# An antibody Fv against a putative pre-16S rRNA nuclease

A tryptophan on a target loop, with its broad aromatic ring, is the landmark of this site. The target is a putative pre-16S rRNA nuclease from the Terrabacteria group. All structures and binding effects described here are computed, and none is measured.

Target sequence: MRILGIDYGNKRVGIAVSDALGWTAQPLTTLKQQGHQKLLAEIKEYIEKYQVEKIVVGMPYSMDGSRGKRAEITQAFINFLENNLAIPVEIQDERLTTSQAENILLEADLSRKDRKDVIDKVAAALILQSYLDLNN

Starting Fv: VH: QVQLKESGPGLVQPSQTLSLTCTVSGFWNVFTVINWVRQATGRGLEWMGGVQYSGKTAYNSALKSRLTITRDTSKSQVFLKMHSLQSEDTATYYCARNNHLYMDLPGTFDAWGQGTTVTVSS VL: DIQMTQSPASLSASLGETVTIECRASEDIDNYLAWYQQKPGKSPQLLIYNAAKLFTGVPSRFSGSGSGTQYSLKINSLQSEDVASYFCQHAPVHSITFGGGTKLELK

Structure prediction before any mutation:
């Protein structure tokens, strides 16, 4: 079962995919945020290509566990996906995943430019890996 | 850069339990899988199993019944325990890193320890 | 389990020659294949991943090719530091298997 992980951001959307056994999450791509309809079309292409059976979307809760403006925007995107896709869409707590992704990339000794080019898809992979670790 | 080092006894008796430690220095995170691979003298490499940062494991089906791999992230250590040793378990034991942060490296080992030789003799 | 068959088991070649080592999988492995070099007394080192991609720092005289069930490692212009054993690997996320190895020696 392949699972798609999504880091839904204002300007960019990070995409990750699991292996077929659901053991590891891998960064896949970063998409430009151009609205729900265009993003849905792009996501459908990945669903078909990888035979994806579930989507996991990071939920950017505030540090106290409450939902702020980003969480409300993300929930609207999740609702949109649920209404337009036949596969399950699930939520994963993503608190601090962007900071963790940046620290991981710094430790990997990537240039600042290379880090910016990949950080969103790495954050998506962190979201998905956290989901896999909790649910397998 | 990441470095791995195996440690443990060099000589063990048949039927005993092997205990090995892999010490990971440098980079170890949620995208890191630490694996054990062994090599009998004059033979090929055999993957034994691996452990993710989370503690989740996968094992070679031929060894699964007597093999346990665990880790302690606070000490940056991975442990191998293998029960019911026999003479065919004599080998050099390596720990090796898979890093799936890079999209094109699933299942490959980009860093290896220097290995530790274990002899099983009566 | 996927079996990986390597040939030849041993190989002798002269400096400057081009050598090819073959690796055959029992099933289609979709380019999830890696090659390793193991110099005498040392641990293995990654050369090639994803069938044909050169790992960082590996000299360009090494190249990988193949698809499906048949894969090759090529060493152009053999040098003395290339004396080693070479292993192919089916590289899924787990259930990993290696070829039996090829020992390369200088004539």

Binder residues carry H: or L: for the heavy or light chain, numbered sequentially along each, and target residues have no prefix. At the start, CDR-H2 and CDR-L3 gather around that tryptophan, Trp23, while CDR-H1 lies against the helices bearing Ile104 and Val122. Each trial is compared with the reference, the best design up to that point.

## The helical face and the rim of Trp23

Trial 1. What does H:F31R/H:L101Y do?

Prediction: The pair is computed to be strongly unfavorable, and no reliable pose emerges. H:Phe31 lies against Ile104, Val122, Ala125 and Leu126 in the reference, with H:Leu101 sharing Ile104 and Val122. This nonpolar patch plausibly suits neither a charge nor a bulkier phenol, though either edit could be responsible.

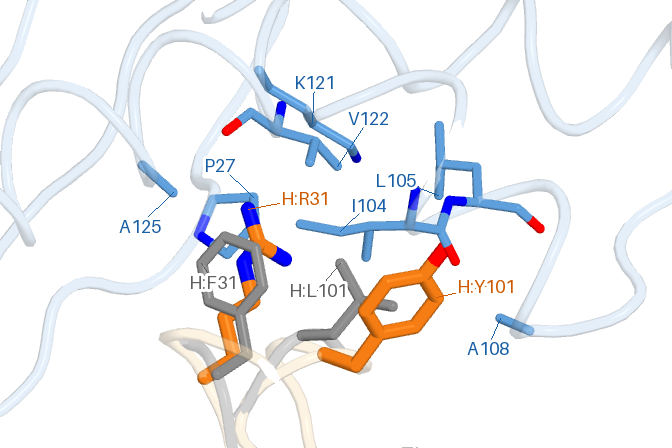
H:F31R/H:L101Y overlaid on the reference pose near Ile104, Val122 and Ala125, with old side chains gray, new ones orange and target residues blue. In every panel, a dashed line is a polar contact in that particular model; the text follows the consensus of the predictions, so the two can differ.

Trial 2. How does H:A58G fare?

Prediction: It is predicted to be tolerated, with little net change, and is not kept. Removing the methyl group ends this position's contact with Trp23, and H:Gln52 loses its side-chain contacts there too. H:Met103 leaves Leu28, while H:Leu101 gains Pro27.

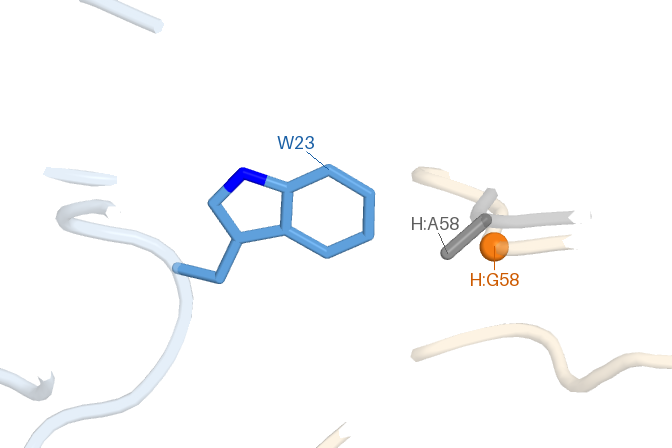
H:A58G beside Trp23.

Trial 3. What comes of H:F31V/H:V33Y?

Prediction: The calculation heavily disfavors it and yields no dependable complex. Valine probably cannot span the patch that H:Phe31 covers, and tyrosine may crowd Trp23 where the compact H:Val33 fits. The two effects cannot be separated.

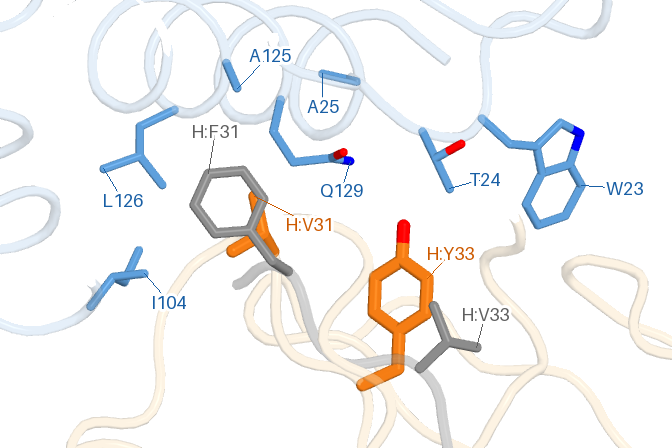
H:F31V/H:V33Y with Trp23, Ile104, Ala125 and Leu126.

Trial 4. What about H:F31Y/L:V93L?

Prediction: This is predicted to be very damaging, again leaving the pose uncertain. Tyrosine retains the ring but brings a hydroxyl to nonpolar surroundings, while leucine enlarges a side chain that rests on Asp19 and Thr24. The common thread with trials 1 and 3 suggests that H:Phe31 matters, although it never changes alone.

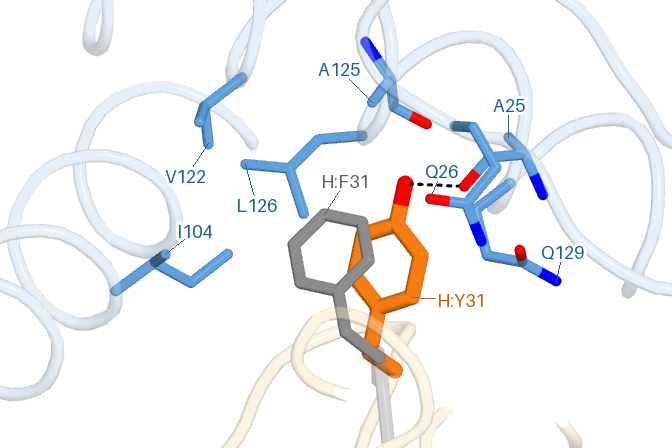
H:F31Y among Ile104, Val122, Ala125 and Leu126.

## The Trp23 loop

Trial 5. What is the effect of H:K56R/L:H94M?

Prediction: The calculation favors the pair, and it becomes the reference. H:Lys56 touches Trp23 and hydrogen-bonds to the Leu132 backbone. Arginine bonds to the Gly22 backbone instead, stays on Trp23 and reaches Asn136, perhaps helped by its flat guanidinium group. L:Met94 retains the histidine's contact with Trp23 but not with Leu21, and H:Gln52 loses its hydrogen bond to the Trp23 side chain. The edits share the credit.

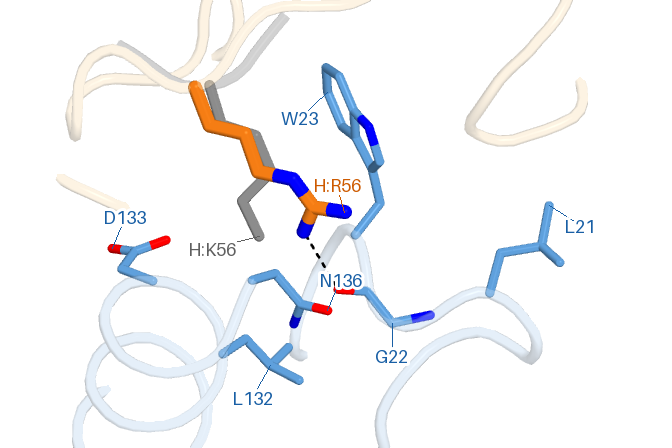
H:K56R with Gly22, Trp23, Leu132 and Asn136.

Trial 6. How does H:A58G/L:V93P compare?

Prediction: It is computed to be favorable, and both edits are carried forward. Proline keeps the valine's contacts with Asp19 and Trp23 and exchanges Thr24 for Leu21, while H:Pro106 picks up Thr24. H:Gly58 only grazes Trp23. Since glycine alone made little difference earlier, the rigid proline ring may be the contributor, but it is not tested separately.

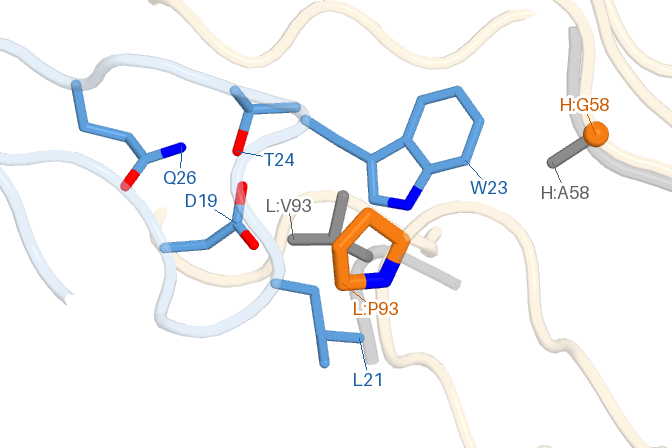
L:V93P and H:A58G with Asp19, Leu21, Trp23 and Thr24.

## The Ile104 helix and neighboring contacts

Trial 7. What happens with H:F27M/H:N29F?

Prediction: The result is computed to be sharply unfavorable. Methionine touches Glu107 and Ala108 as H:Phe27 does, and phenylalanine meets Ile104 as H:Asn29 does. Elsewhere, H:Leu101 loses Pro27 and H:Pro106 loses Thr24. Moving the aromatic ring may shift the fit, but the local contacts do not explain so large a drop.

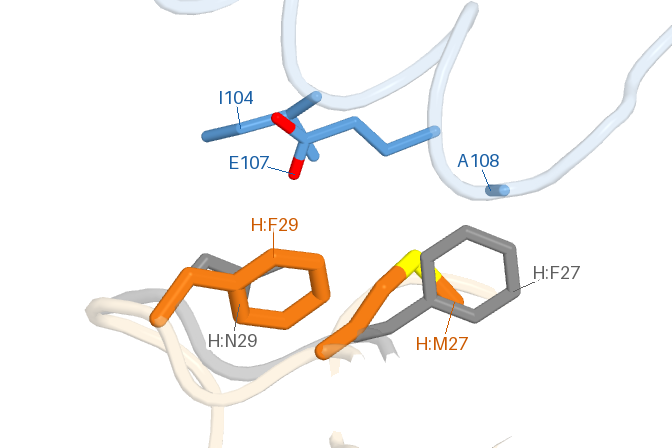
H:F27M/H:N29F beside Ile104, Glu107 and Ala108.

Trial 8. Where does H:F27Y/H:R56D lead?

Prediction: It is strongly disfavored by the calculation, with no trustworthy pose. Aspartate is short, cannot donate arginine's hydrogen bond to Gly22, and puts negative charge in the neighborhood of Asp133. That is a plausible cause, though the hydroxyl added to H:Phe27, by Glu107 and Ala108, may contribute.

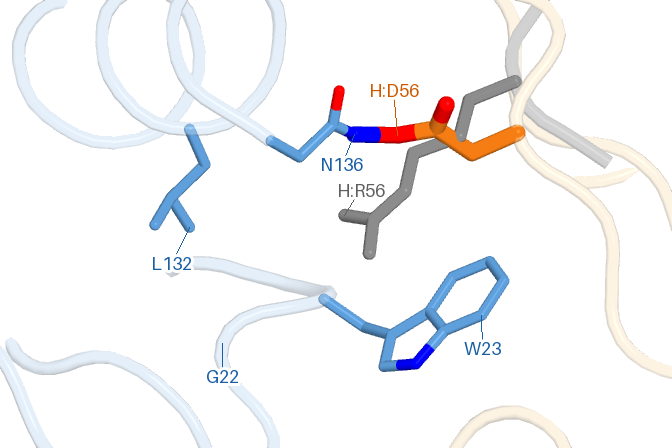
H:R56D with Gly22, Trp23, Leu132 and Asn136.

Trial 9. What does H:Y102W/L:M94V bring?

Prediction: The pair is computed to be about neutral, so the reference stands. H:Tyr102 has no consistent partner, whereas tryptophan reaches Leu105, Ala108 and Leu110. Valine stays against Trp23 in place of methionine. Either the added nonpolar contact is worth little or the other edit offsets it.

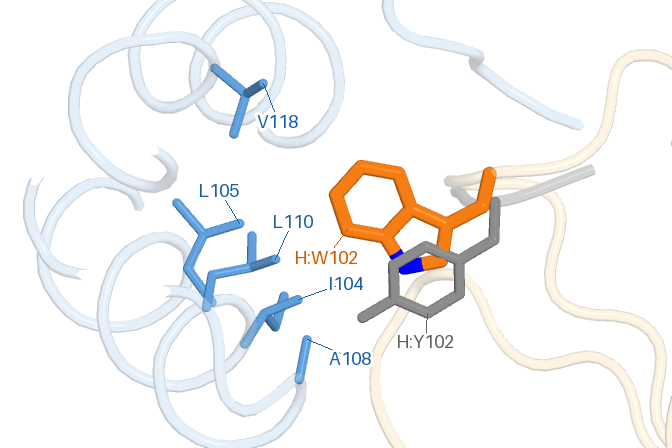
H:Y102W near Leu105, Ala108 and Leu110.

Trial 10. And H:Y102P?

Prediction: Proline is predicted to be highly damaging. Neither residue holds a steady contact with the target, so the cause may lie in CDR-H3 itself: proline restricts the backbone in a way that tyrosine and tryptophan do not. H:Pro106 loses Thr24, while L:Pro93 gains it and H:Phe31 gains Gln129.

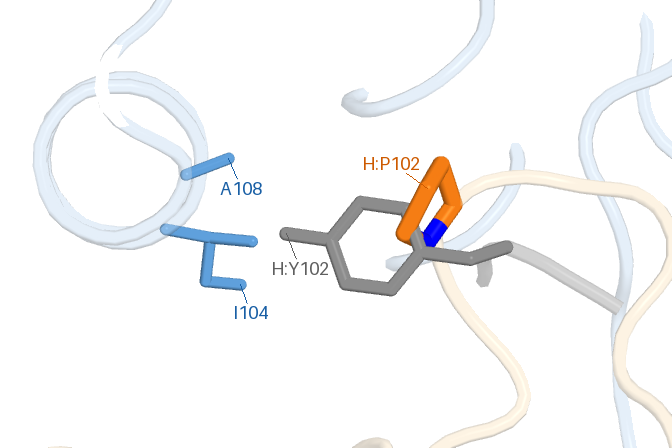
H:Y102P with Ile104 and Ala108.

## Trp23, Asp133 and the surrounding binder loops

Trial 11. What follows from L:M94L?

Prediction: The calculation disfavors it by a wide margin. Leucine still touches Trp23, but L:Pro93 loses that ring and H:Pro106 loses Thr24. Valine was accommodated in trial 9, alongside another edit, so branching alone is no explanation. Leucine's particular shape may unsettle its neighbors.

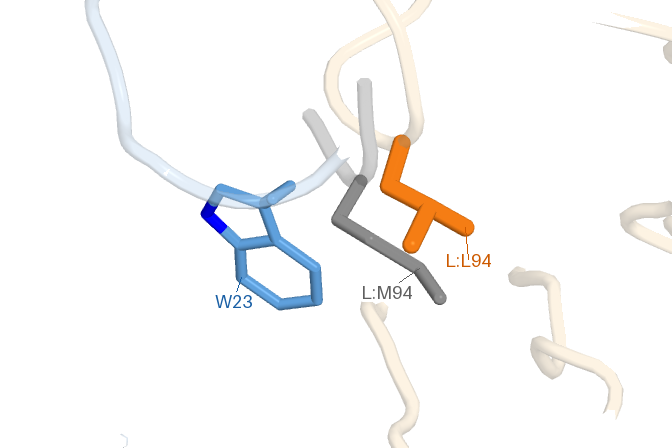
L:M94L beside Trp23.

Trial 12. How does H:S54N turn out?

Prediction: It is computed to be markedly unfavorable. H:Ser54 rests against Asp133 in the reference. Asparagine keeps that contact and adds a hydrogen bond, and H:Val30 gains Gln129. These gains do not account for the result, and they show that an extra hydrogen bond need not improve predicted binding.

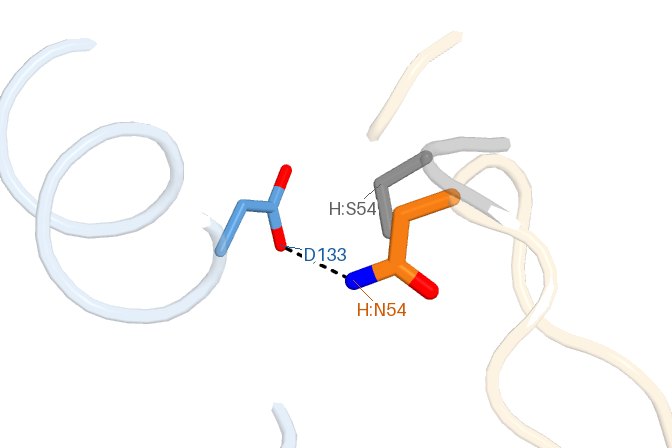
H:S54N next to Asp133.

Trial 13. What does H:G58Y change?

Prediction: A large penalty is predicted, making this a damaging edit. Tyrosine makes fuller contact with Trp23 than glycine does, but H:Arg56 loses its bond to Gly22, L:Pro93 loses Trp23 and H:Pro106 loses Thr24. A space that accepts glycine or alanine seems too tight for a ring.

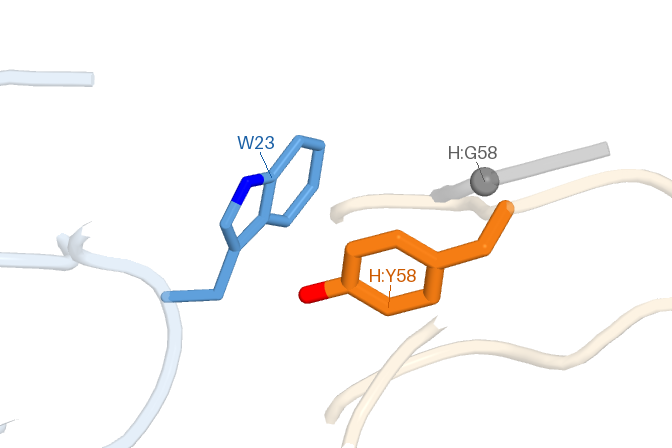
H:G58Y beside Trp23.

Trial 14. How about H:F27K/H:G58E?

Prediction: This combination is heavily disfavored by the calculation. Lysine gives up the phenylalanine's contact with Ala108 and only brushes Glu107, despite their opposite charges. Glutamate, like glycine, scarcely meets Trp23, and H:Val30 gains Gln129. Lost aromatic packing or an ill-placed charge could each be at fault.

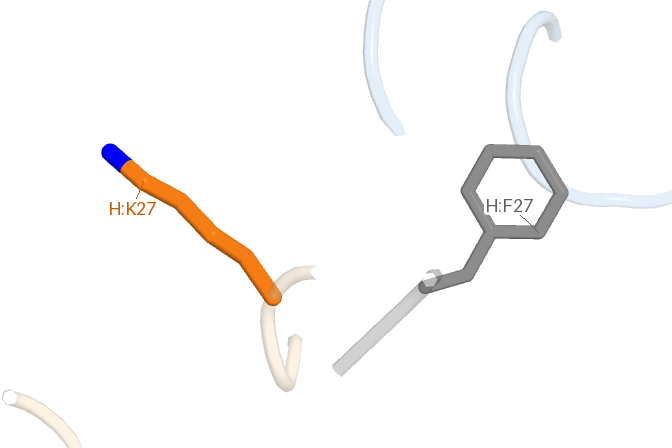
H:F27K, with the earlier binder overlaid on the new pose and no target residue near enough to draw.

Trial 15. What results from H:T32S/H:R56K?

Prediction: It is computed to be unfavorable, though less severely than the preceding trial. Neither threonine nor serine at H:32 steadily engages the target. Lysine keeps Trp23 but lacks arginine's Gly22 bond and Asn136 contact. Together with trial 5, this suggests that positive charge alone is not enough, though both comparisons include a second edit.

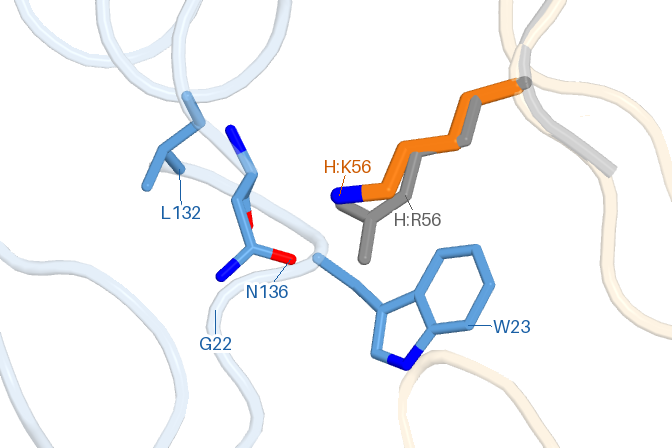
H:R56K with Gly22, Trp23, Leu132 and Asn136.

Trial 16. What does H:Q52L do?

Prediction: Leucine is predicted to be advantageous and joins the reference. It forfeits glutamine's hydrogen bond to the Trp23 backbone while staying against that residue. H:Ser54 gains a hydrogen bond to Asp133 and H:Val30 meets Gln129, although H:Pro106 leaves Thr24. A nonpolar neighbor apparently suits the indole ring better than an amide does.

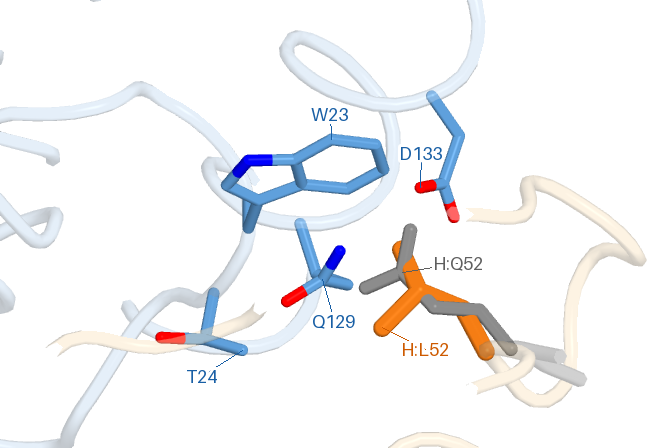
H:Q52L with Trp23, Thr24, Gln129 and Asp133.

Trial 17. What is the effect of H:M103P/L:N31G?

Prediction: The pair is predicted to be tolerated, with no clear gain, and is not adopted. H:Met103 only skims Gln26, and proline lightly touches Gln26 and Pro27. Neither residue at L:31 has a lasting target contact, while H:Leu101 gains Ile104. Both edited positions appear peripheral.

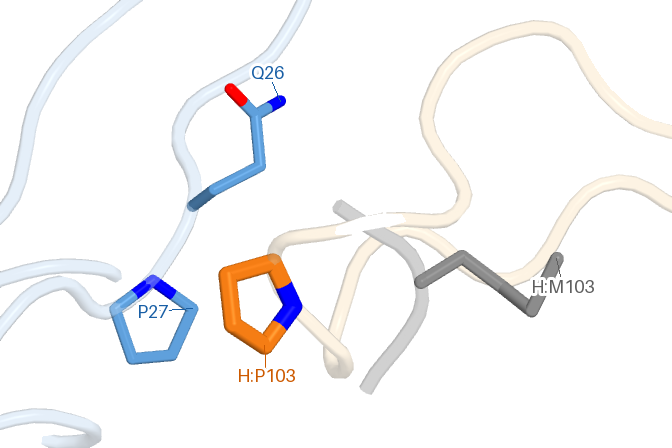
H:M103P near Gln26 and Pro27, with the earlier binder overlaid on the new pose.

## What this target wants

The best design is that of trial 16, carrying H:Q52L/H:K56R/H:A58G/L:V93P/L:H94M. The calculation strongly favors it over the start and models its interface with confidence.

Final Fv: VH: QVQLKESGPGLVQPSQTLSLTCTVSGFWNVFTVINWVRQATGRGLEWMGGVLYSGRTGYNSALKSRLTITRDTSKSQVFLKMHSLQSEDTATYYCARNNHLYMDLPGTFDAWGQGTTVTVSS VL: DIQMTQSPASLSASLGETVTIECRASEDIDNYLAWYQQKPGKSPQLLIYNAAKLFTGVPSRFSGSGSGTQYSLKINSLQSEDVASYFCQHAPPMSITFGGGTKLELK

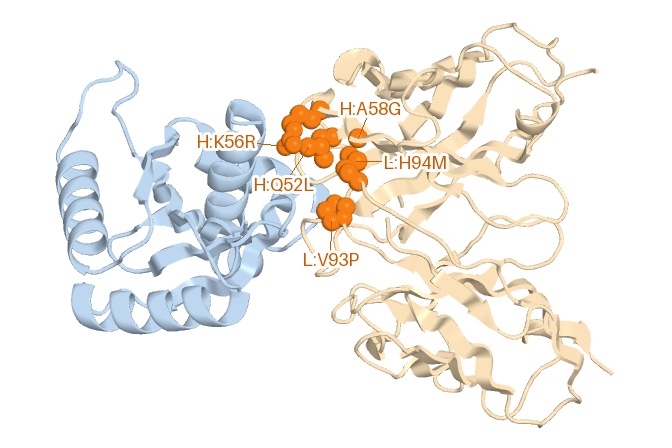
The whole final complex, with the target pale blue, the binder pale orange and side chains that differ from the start as orange spheres.

The predictions favor a close, mostly nonpolar enclosure for Trp23, made of H:Leu52, L:Pro93 and L:Met94, with a very small residue at H:58. Beside it, they favor arginine at H:56 to bond with the Gly22 backbone, and serine at H:54 against Asp133. Among the adopted edits, only H:Q52L shows its benefit in isolation.

On the helices, the predictions favor keeping H:Phe31 on Ile104, Val122, Ala125 and Leu126, and H:Phe27 by Glu107, though that evidence comes from paired edits. H:Leu101 bridges Pro27 and Val122, and H:His100 bonds to the Ala25 backbone, a contact no edit tests.

The calculation argues against tyrosine at H:58, leucine at L:94, asparagine at H:54 and proline at H:102, and less directly against charge at H:31 or an acid at H:56. Overall, it favors side chains that fit with their neighbors over those that merely add a contact.